Mutations in a minibinder directed at a Petsuvirus helicase protein

A loop tyrosine, followed directly by an aspartate, a glutamate and another tyrosine, marked the site examined here. The target was a helicase superfamily 1/2 ATP-binding protein from an unclassified Petsuvirus, and the sequence used may represent a single domain of it. The binder was a minibinder of 94 residues.

Target sequence: MRLYIVERTDSVGYDEYDSCVVAALSESDAKYEATELWSKYDPVTVKFIGIADSKEPGVIHSSFNAG

Starting binder sequence: QSYRERRREFFELLRIIRRIIKEILARHGISDPREIKRVFSQKAGFRDRLARRLLDEDGSAPFTETVNLTLPNGIVATVTVVRVNGVVTVTAVV

Modelled complex:
């Protein structure tokens, strides 16, 4: 599995995630998995950051802006 | 409805609540970031109760959850989330 960091590119408010780390097979799959945290209309960037020993795709870490 | 869909709806609800609180603060001339953060921090328990209602429980059961937010000027804003017949609504009273 590949690792991607997915980050919001707009202003992130309280009680929103600003980023996550996703295990996925591709950038498009990583963006789909990030819809667990955001809608498909929330602007994000996706960056490959490494290889994971994950058996299945999904969000494995996230950063929450609590308020 | 899958857990993923419930989680997405929960975070969209939090976005709606944040917008309502920001509108209330703007209407009362509250713009100091420290004062704004203090108001938002008052809803942490409310957020946790909503998470239980929307993520952990069956999605059809009715509920009412309410939080009182004390503004820097001493006025209290009340935010209420209600589910009736599977429909979730948010209201606020100042």
């Amino acid at each position: 599995m590949r690792l991607y960091i997915v980050e919001r590119t707009d202003s992130v408010g309280y009680d929103e995630y600003d980023s996550c780390v996703v295990a996925a097979l591709s950038e498009s799959d990583a963006k789909y998995e990030a819809t667990e945290l955001w809608s498909k209309y929330d602007p994000v960037t996706v960056k490959f950051i490494g290889i994971a020993d994950s058996k299945e795709p999904g969000v494995i870490h996230s950063s929450f802006n609590a308020g | 409805q899958s857990y993923r869909e419930r989680r997405r709806e929960f975070f969209e609800l939090l976005r709606i609540i944040r917008r309502i609180i920001k509108e209330i603060l703007a209407r009362h001339g509250i713009s100091d970031p420290r004062e704004i953060k203090r108001v938002f921090s008052q809803k942490a328990g409310f957020r946790d109760r909503l998470a239980r209602r929307l993520l952990d429980e069956d999605g059809s059961a009715p509920f009412t959850e309410t939080v009182n937010l004390t503004l820097p000027n001493g006025i209290v804003a009340t935010v209420t989330v209600v589910r009736v017949n599977g429909v979730v609504t948010v209201t606020a009273v100042v």

Every structure was modelled, and every effect on binding came from a computed interface score rather than a measurement. Each design was compared with the parent sequence, meaning the best binder found up to that point. All mutations were in the binder, which initially had no reliably predicted position on the target.

The first design changed arginine 7 to threonine, arginine 18 to alanine and arginine 47 to glutamine, and the result was a predicted loss. Long, positively charged side chains were removed from both the first helix (positions 7 and 18) and the second (position 47). The binder still had no dependable placement, so no contact could account for the loss.

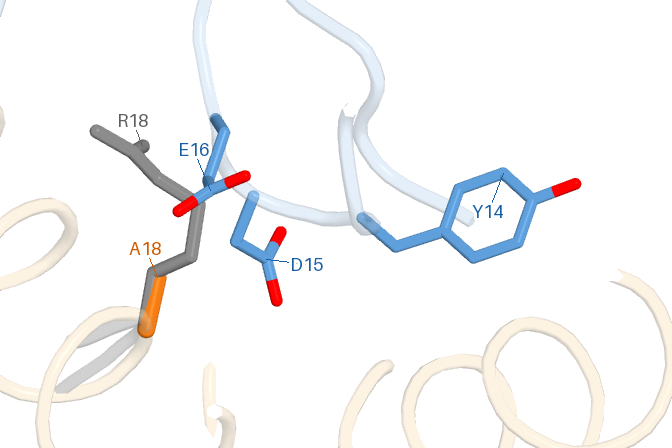
Arginine 18 to alanine is shown near target Tyr14, Asp15 and Glu16, with the old side chain in gray, the new one in orange and target residues in blue. Only one of the repeated predictions is pictured each time, with dashes for its possible hydrogen bonds; the text follows the consensus of the predictions, so the two can differ.

With arginine 4 to alanine, phenylalanine 11 to leucine and leucine 14 to isoleucine, computed binding went down. The first helix lost a charge and an aromatic ring and acquired a branched side chain less suited to helices. Its position on the target remained uncertain.

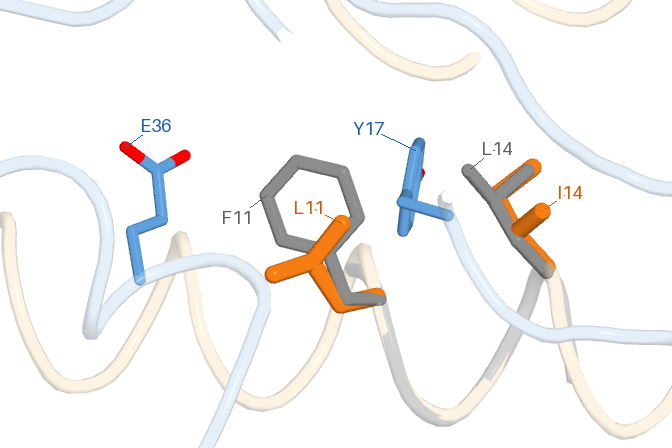
Phenylalanine 11 to leucine and leucine 14 to isoleucine are shown with target Tyr17 and Glu36.

Mutation of arginine 7 to histidine alone was inferior by the score. A shorter, mostly neutral ring replaced a flexible cation in the first helix, but neither version was docked reliably enough to show why this mattered.

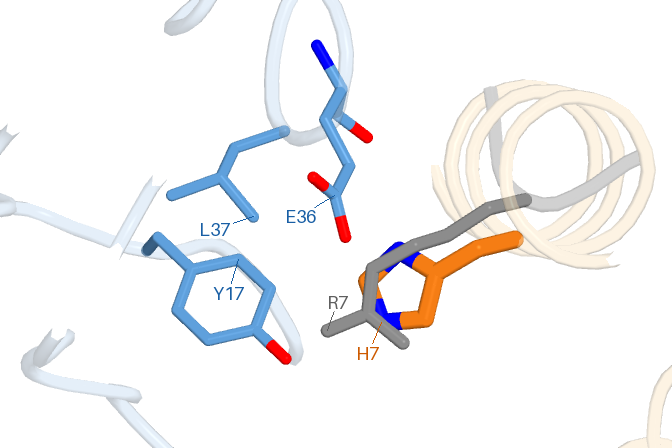
Arginine 7 to histidine is shown with target Tyr17, Glu36 and Leu37.

For glutamate 12 to threonine, phenylalanine 40 to leucine and lysine 43 to histidine, the predicted effect was negative. These mutations removed an acid from the first helix, and an aromatic ring and a positive charge from the second. No trustworthy interface emerged.

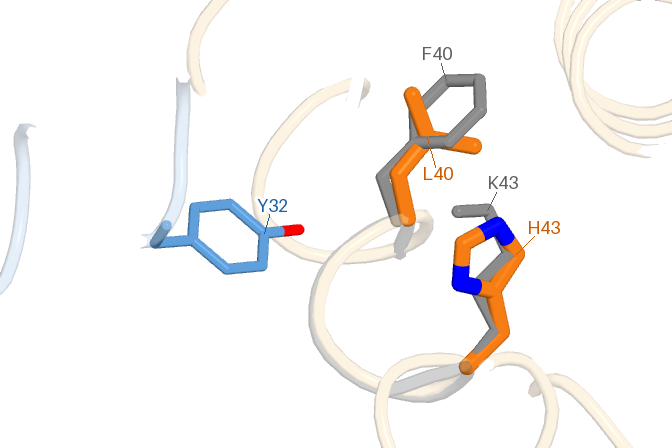
Phenylalanine 40 to leucine and lysine 43 to histidine are shown with target Tyr32.

A design combining glutamate 12 to aspartate, leucine 14 to lysine and lysine 37 to leucine was predicted to destabilize the complex. In effect, a hydrophobic residue of the first helix traded places with a charged one of the second, while an acid was shortened. The binding geometry stayed unresolved.

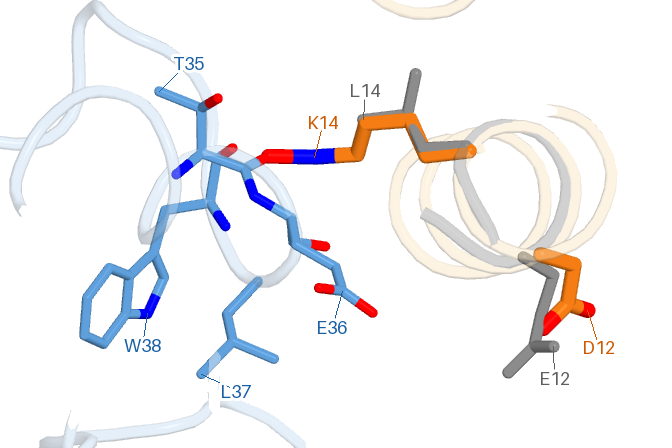
Leucine 14 to lysine and glutamate 12 to aspartate are shown with target Thr35, Glu36, Leu37 and Trp38.

Changing only arginine 4 to histidine gave a predicted loss. Both replacements of this arginine near the start of the first helix had now appeared in inferior designs. Its reach or charge may have been useful, although there were no reliable contacts to support that inference.

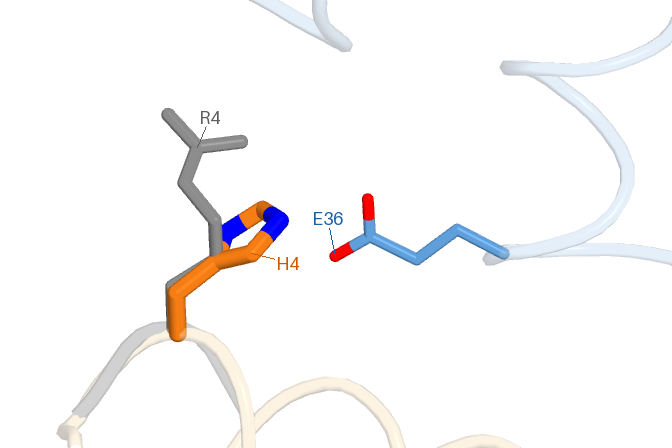
Arginine 4 to histidine is shown with target Glu36.

The combination of arginine 7 to tyrosine, phenylalanine 11 to methionine and arginine 15 to tyrosine was inferior by the score. One face of the first helix became less charged and more aromatic. Tyrosines are common at protein interfaces, but adding them here did not produce a defined binding mode.

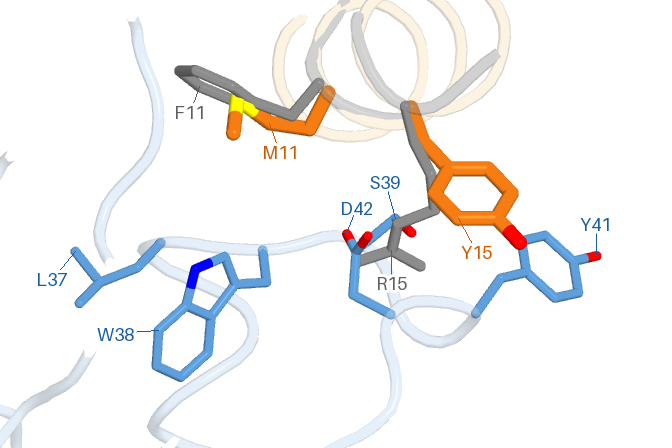
Arginine 15 to tyrosine and phenylalanine 11 to methionine are shown with target Leu37, Trp38, Ser39, Tyr41 and Asp42.

After mutation of arginine 18 to histidine, lysine 37 to methionine and lysine 43 to leucine, computed binding went down. Both helices lost positive charge, and the binder again could not be placed with confidence. The starting binder remained the parent sequence.

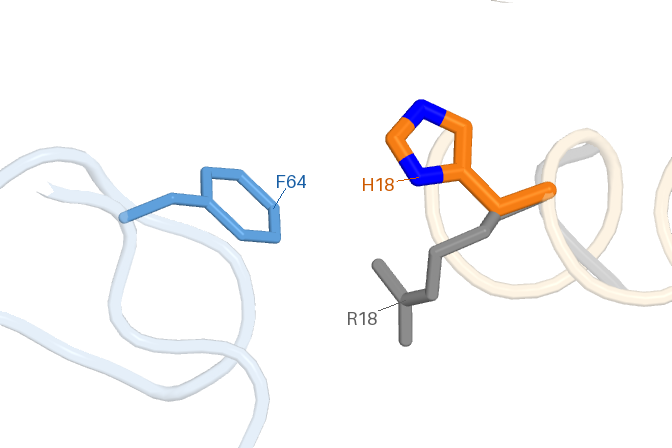
Arginine 18 to histidine is shown with target Phe64.

Changing only arginine 18 to asparagine gave a predicted gain. The binder now took up a defined position, in which Asn18 on its first helix formed hydrogen bonds to the backbone of target Tyr14 and to target Asp15. A short amide can both donate and accept hydrogen bonds, and it probably fitted this loop better than the long arginine. Simply removing arginine seemed a less likely explanation, because alanine and histidine had not settled the binder, although both had come with other mutations. This design became the parent sequence.

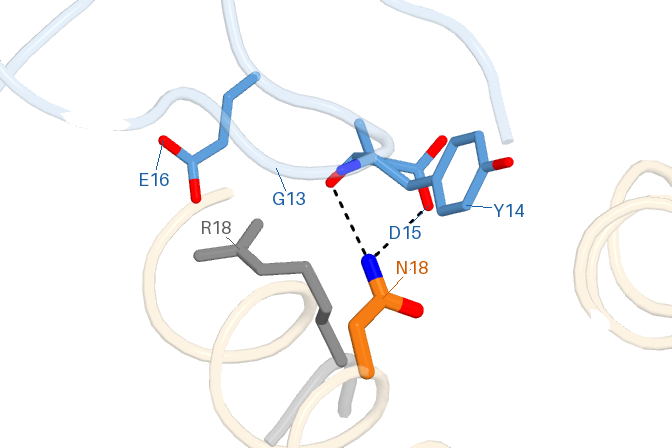
Arginine 18 to asparagine is shown with target Gly13, Tyr14, Asp15 and Glu16.

For asparagine 18 to arginine, aspartate 48 to arginine and valine 93 to threonine, the predicted effect was strongly negative. The defined placement disappeared, and with it the hydrogen bonds to target Tyr14 and Asp15. Binder Asp48 in the second helix and Val93 in the third strand had made no persistent contact with the target. The reversal at position 18 was therefore the likeliest cause, though effects of the others on the fold could not be excluded.

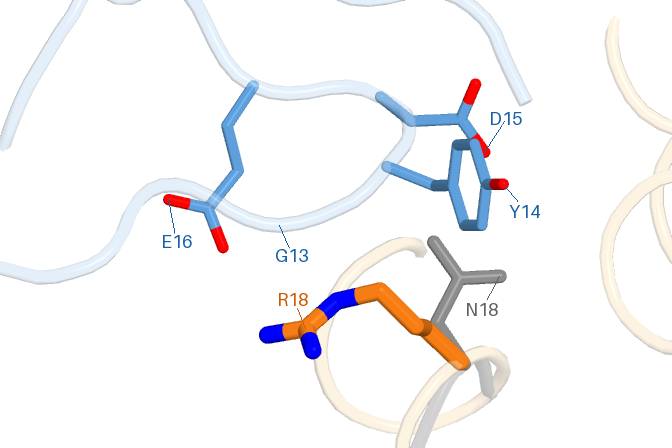
Asparagine 18 to arginine is shown with target Gly13, Tyr14, Asp15 and Glu16, with the variant superimposed on the earlier design.

A design carrying asparagine 18 to arginine, isoleucine 36 to lysine and serine 60 to aspartate was far inferior by the score. Binder Ile36 in the second helix and Ser60 in a loop had not steadily engaged the target. Restoring Arg18 had now coincided with an undefined interface alongside different companion mutations, which strengthened the case for asparagine. The parent sequence kept Asn18.

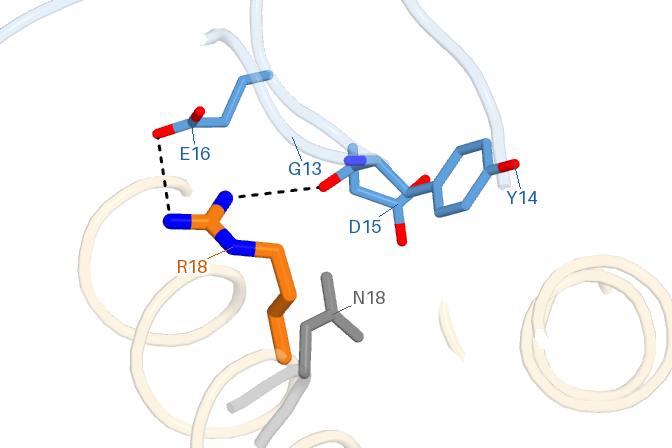
Asparagine 18 to arginine is shown beside target Gly13, Tyr14, Asp15 and Glu16.

With arginine 7 to histidine, phenylalanine 11 to valine and serine 41 to lysine, computed binding went up sharply. In the first helix, His7 preserved the hydrogen bonds that arginine had made to target Tyr17 and the backbone of target Glu36, and it also packed against both residues. Val11 still rested against target Tyr17 but lacked the phenylalanine's contact with target Phe64. In the second helix, Lys41 only grazed target Gly67, as the serine had. Elsewhere, binder Tyr3 came to lie against target Glu36, and binder Arg4 exchanged a hydrogen bond to the backbone of target Glu33 for hydrogen bonding and packing with target Tyr32.

The smaller side chains at positions 7 and 11 may have let the first helix seat more closely against the target's helix. No single mutation could be credited, however, and the earlier loss with His7 alone suggested that its value depended on the surrounding sequence. All three mutations were carried forward.

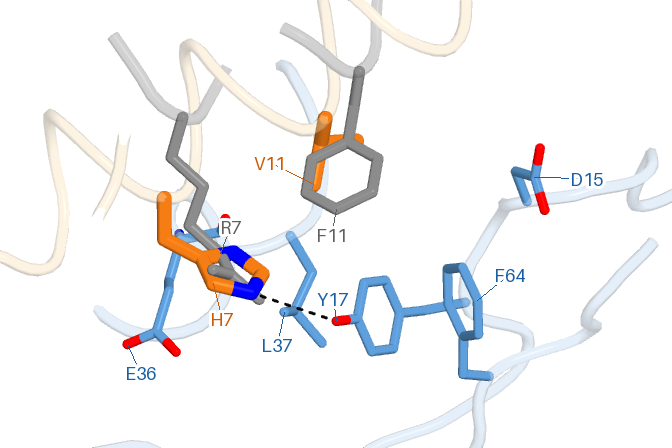
Arginine 7 to histidine and phenylalanine 11 to valine are shown with target Asp15, Tyr17, Glu36, Leu37 and Phe64.

Mutation of alanine 26 to arginine, lysine 37 to isoleucine and phenylalanine 40 to leucine produced a large predicted loss. In the parent sequence, Lys37 and Phe40 of the second helix both lay against target Tyr14, whereas Ala26 of the first helix had no lasting target contact. The new design could not be docked reliably. A branched isoleucine might fit the tyrosine ring less well than the flexible chain of lysine, but the contributions were not separable, and the design was discarded.

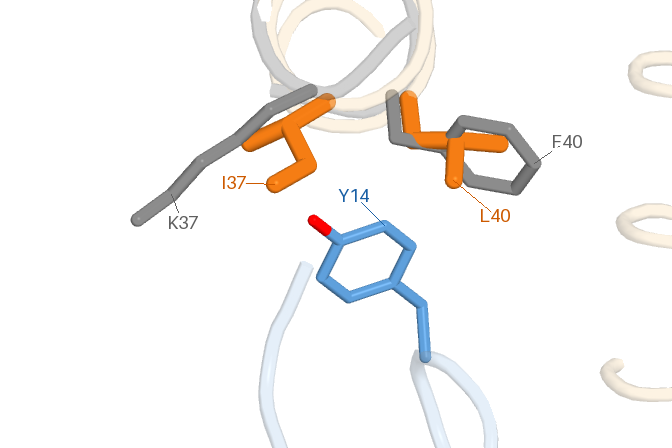
Lysine 37 to isoleucine and phenylalanine 40 to leucine are shown with target Tyr14.

The single mutation of arginine 8 to lysine was predicted to destabilize the complex. From the first helix, binder Arg8 had formed hydrogen bonds to the backbone of target Thr35 and Trp38, and a main-chain hydrogen bond with target Glu36. It had also packed along target Glu36, Trp38 and Ser39. Lysine merely brushed Thr35 and Glu36. Binder Tyr3 lost its packing on target Glu36, and binder Arg4 gave up its previous contacts with target Tyr32 in favor of the backbone of Tyr32 and Glu33. A new hydrogen bond from binder His7 to target Glu36 did not compensate.

Because the charge was conserved, the loss probably reflected the shape of arginine. Its flat guanidinium group can bridge backbone carbonyls exposed at the end of a helix more readily than the amine of lysine can. Arg8 was retained in the binder.

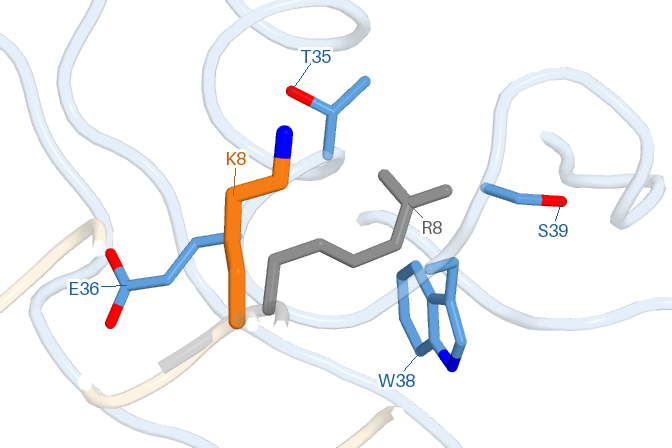
Arginine 8 to lysine is shown with target Thr35, Glu36, Trp38 and Ser39.

A design carrying phenylalanine 40 to leucine, alanine 51 to glutamine and aspartate 58 to proline was superior by the score. Leu40 maintained the packing against target Tyr14, and neighboring binder Lys41 now joined it. Position 51 in the second helix and position 58 in a loop had no persistent target contact before or after. The smaller leucine may have made room for Lys41, or proline may have stiffened the loop, but neither effect was isolated. Leu40 was evidently tolerated here, despite its presence in two earlier inferior designs. This design became the parent sequence.

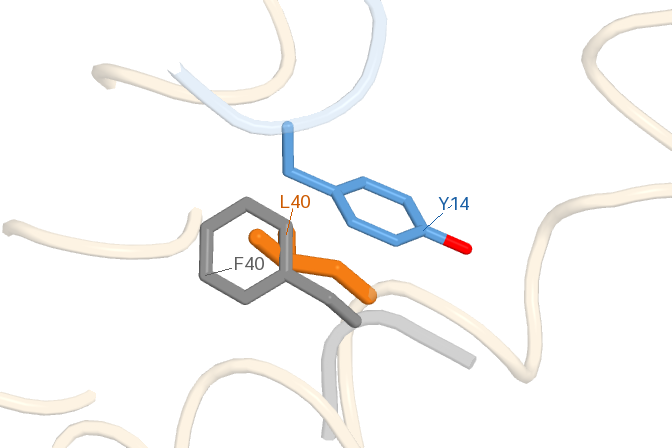
Phenylalanine 40 to leucine is shown with target Tyr14.

With serine 2 to aspartate, histidine 7 to arginine and lysine 41 to proline, computed binding went down sharply. Position 2, in the binder's opening loop, made no steady contact in either form. Arg7 formed hydrogen bonds to target Tyr17 and Ser62, packed against target Tyr17, Glu36 and Leu37, and made a salt bridge with Glu36. Binder Arg4 gained salt bridges to target Glu33 and Glu36, binder Leu14 reached target Phe64, and Pro41 still lay against target Tyr14.

These contacts did not explain the loss, but binder Tyr3 also left target Glu36, and Arg4 lost its hydrogen bond and packing with target Tyr32. The same interactions had been lost in the Lys8 design, suggesting that they marked the preferred seating of the first helix. Proline, which lacks a backbone amide hydrogen, may also have strained the second helix. None of these mutations was kept.

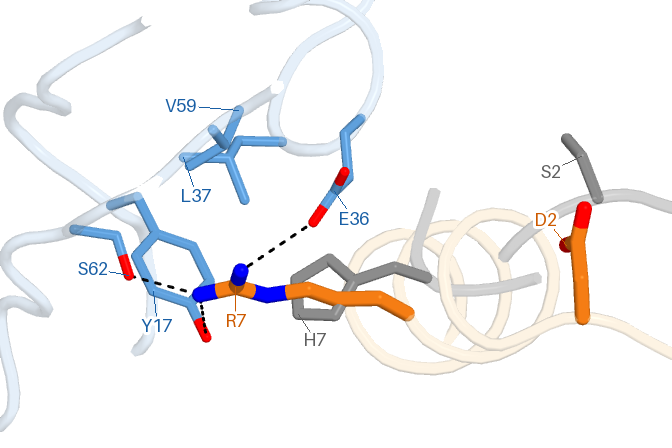
Histidine 7 to arginine and serine 2 to aspartate are shown with target Tyr17, Glu36, Leu37, Val59 and Ser62.

The best design overall differed from the start by His7, Val11, Asn18, Leu40, Lys41, Gln51 and Pro58. It was far superior to the starting binder by the score, and its interface was predicted with confidence.

Final binder sequence: QSYRERHREFVELLRIINRIIKEILARHGISDPREIKRVLKQKAGFRDRLQRRLLDEPGSAPFTETVNLTLPNGIVATVTVVRVNGVVTVTAVV

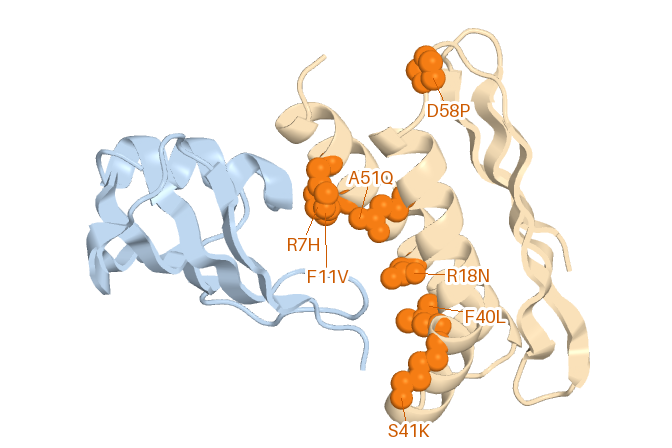
The whole final complex is shown with the target in pale blue, the binder in pale orange and the side chains that differ from the start as orange spheres.

Against this target, the predictions favored a binder whose first helix ran from the end of the target's helix to the loop bearing target Tyr14 and Asp15. The preferences best supported by single mutations were a short amide at binder position 18 and arginine at position 8, both forming hydrogen bonds to target backbone. With Asn18 present, the favored design had a compact polar ring at position 7 and a small hydrophobic residue at position 11, both against target Tyr17. It also placed aromatic Tyr3 on target Glu36, and the long Arg4 along target Tyr32, Thr35 and Glu36.

On the second helix, the predictions favored the aliphatic portions of Lys37, Leu40 and Lys41 around target Tyr14. Positive side chains complemented the target's acids, with binder Lys43 and Arg47 forming salt bridges to Asp15, and binder Arg15 to Glu16 and Asp42 despite the nearby like charge of target Arg8. Binder Leu14 packed against target Asp15, and Arg47 against target Phe64, although none of these positions was tested alone. The predictions argued against arginine at position 18 and lysine at position 8 and, less specifically, against the combinations containing Ile37 or Pro41. They also disfavored the designs that pulled Tyr3 and Arg4 from their packing on the target's helix, even when new salt bridges formed.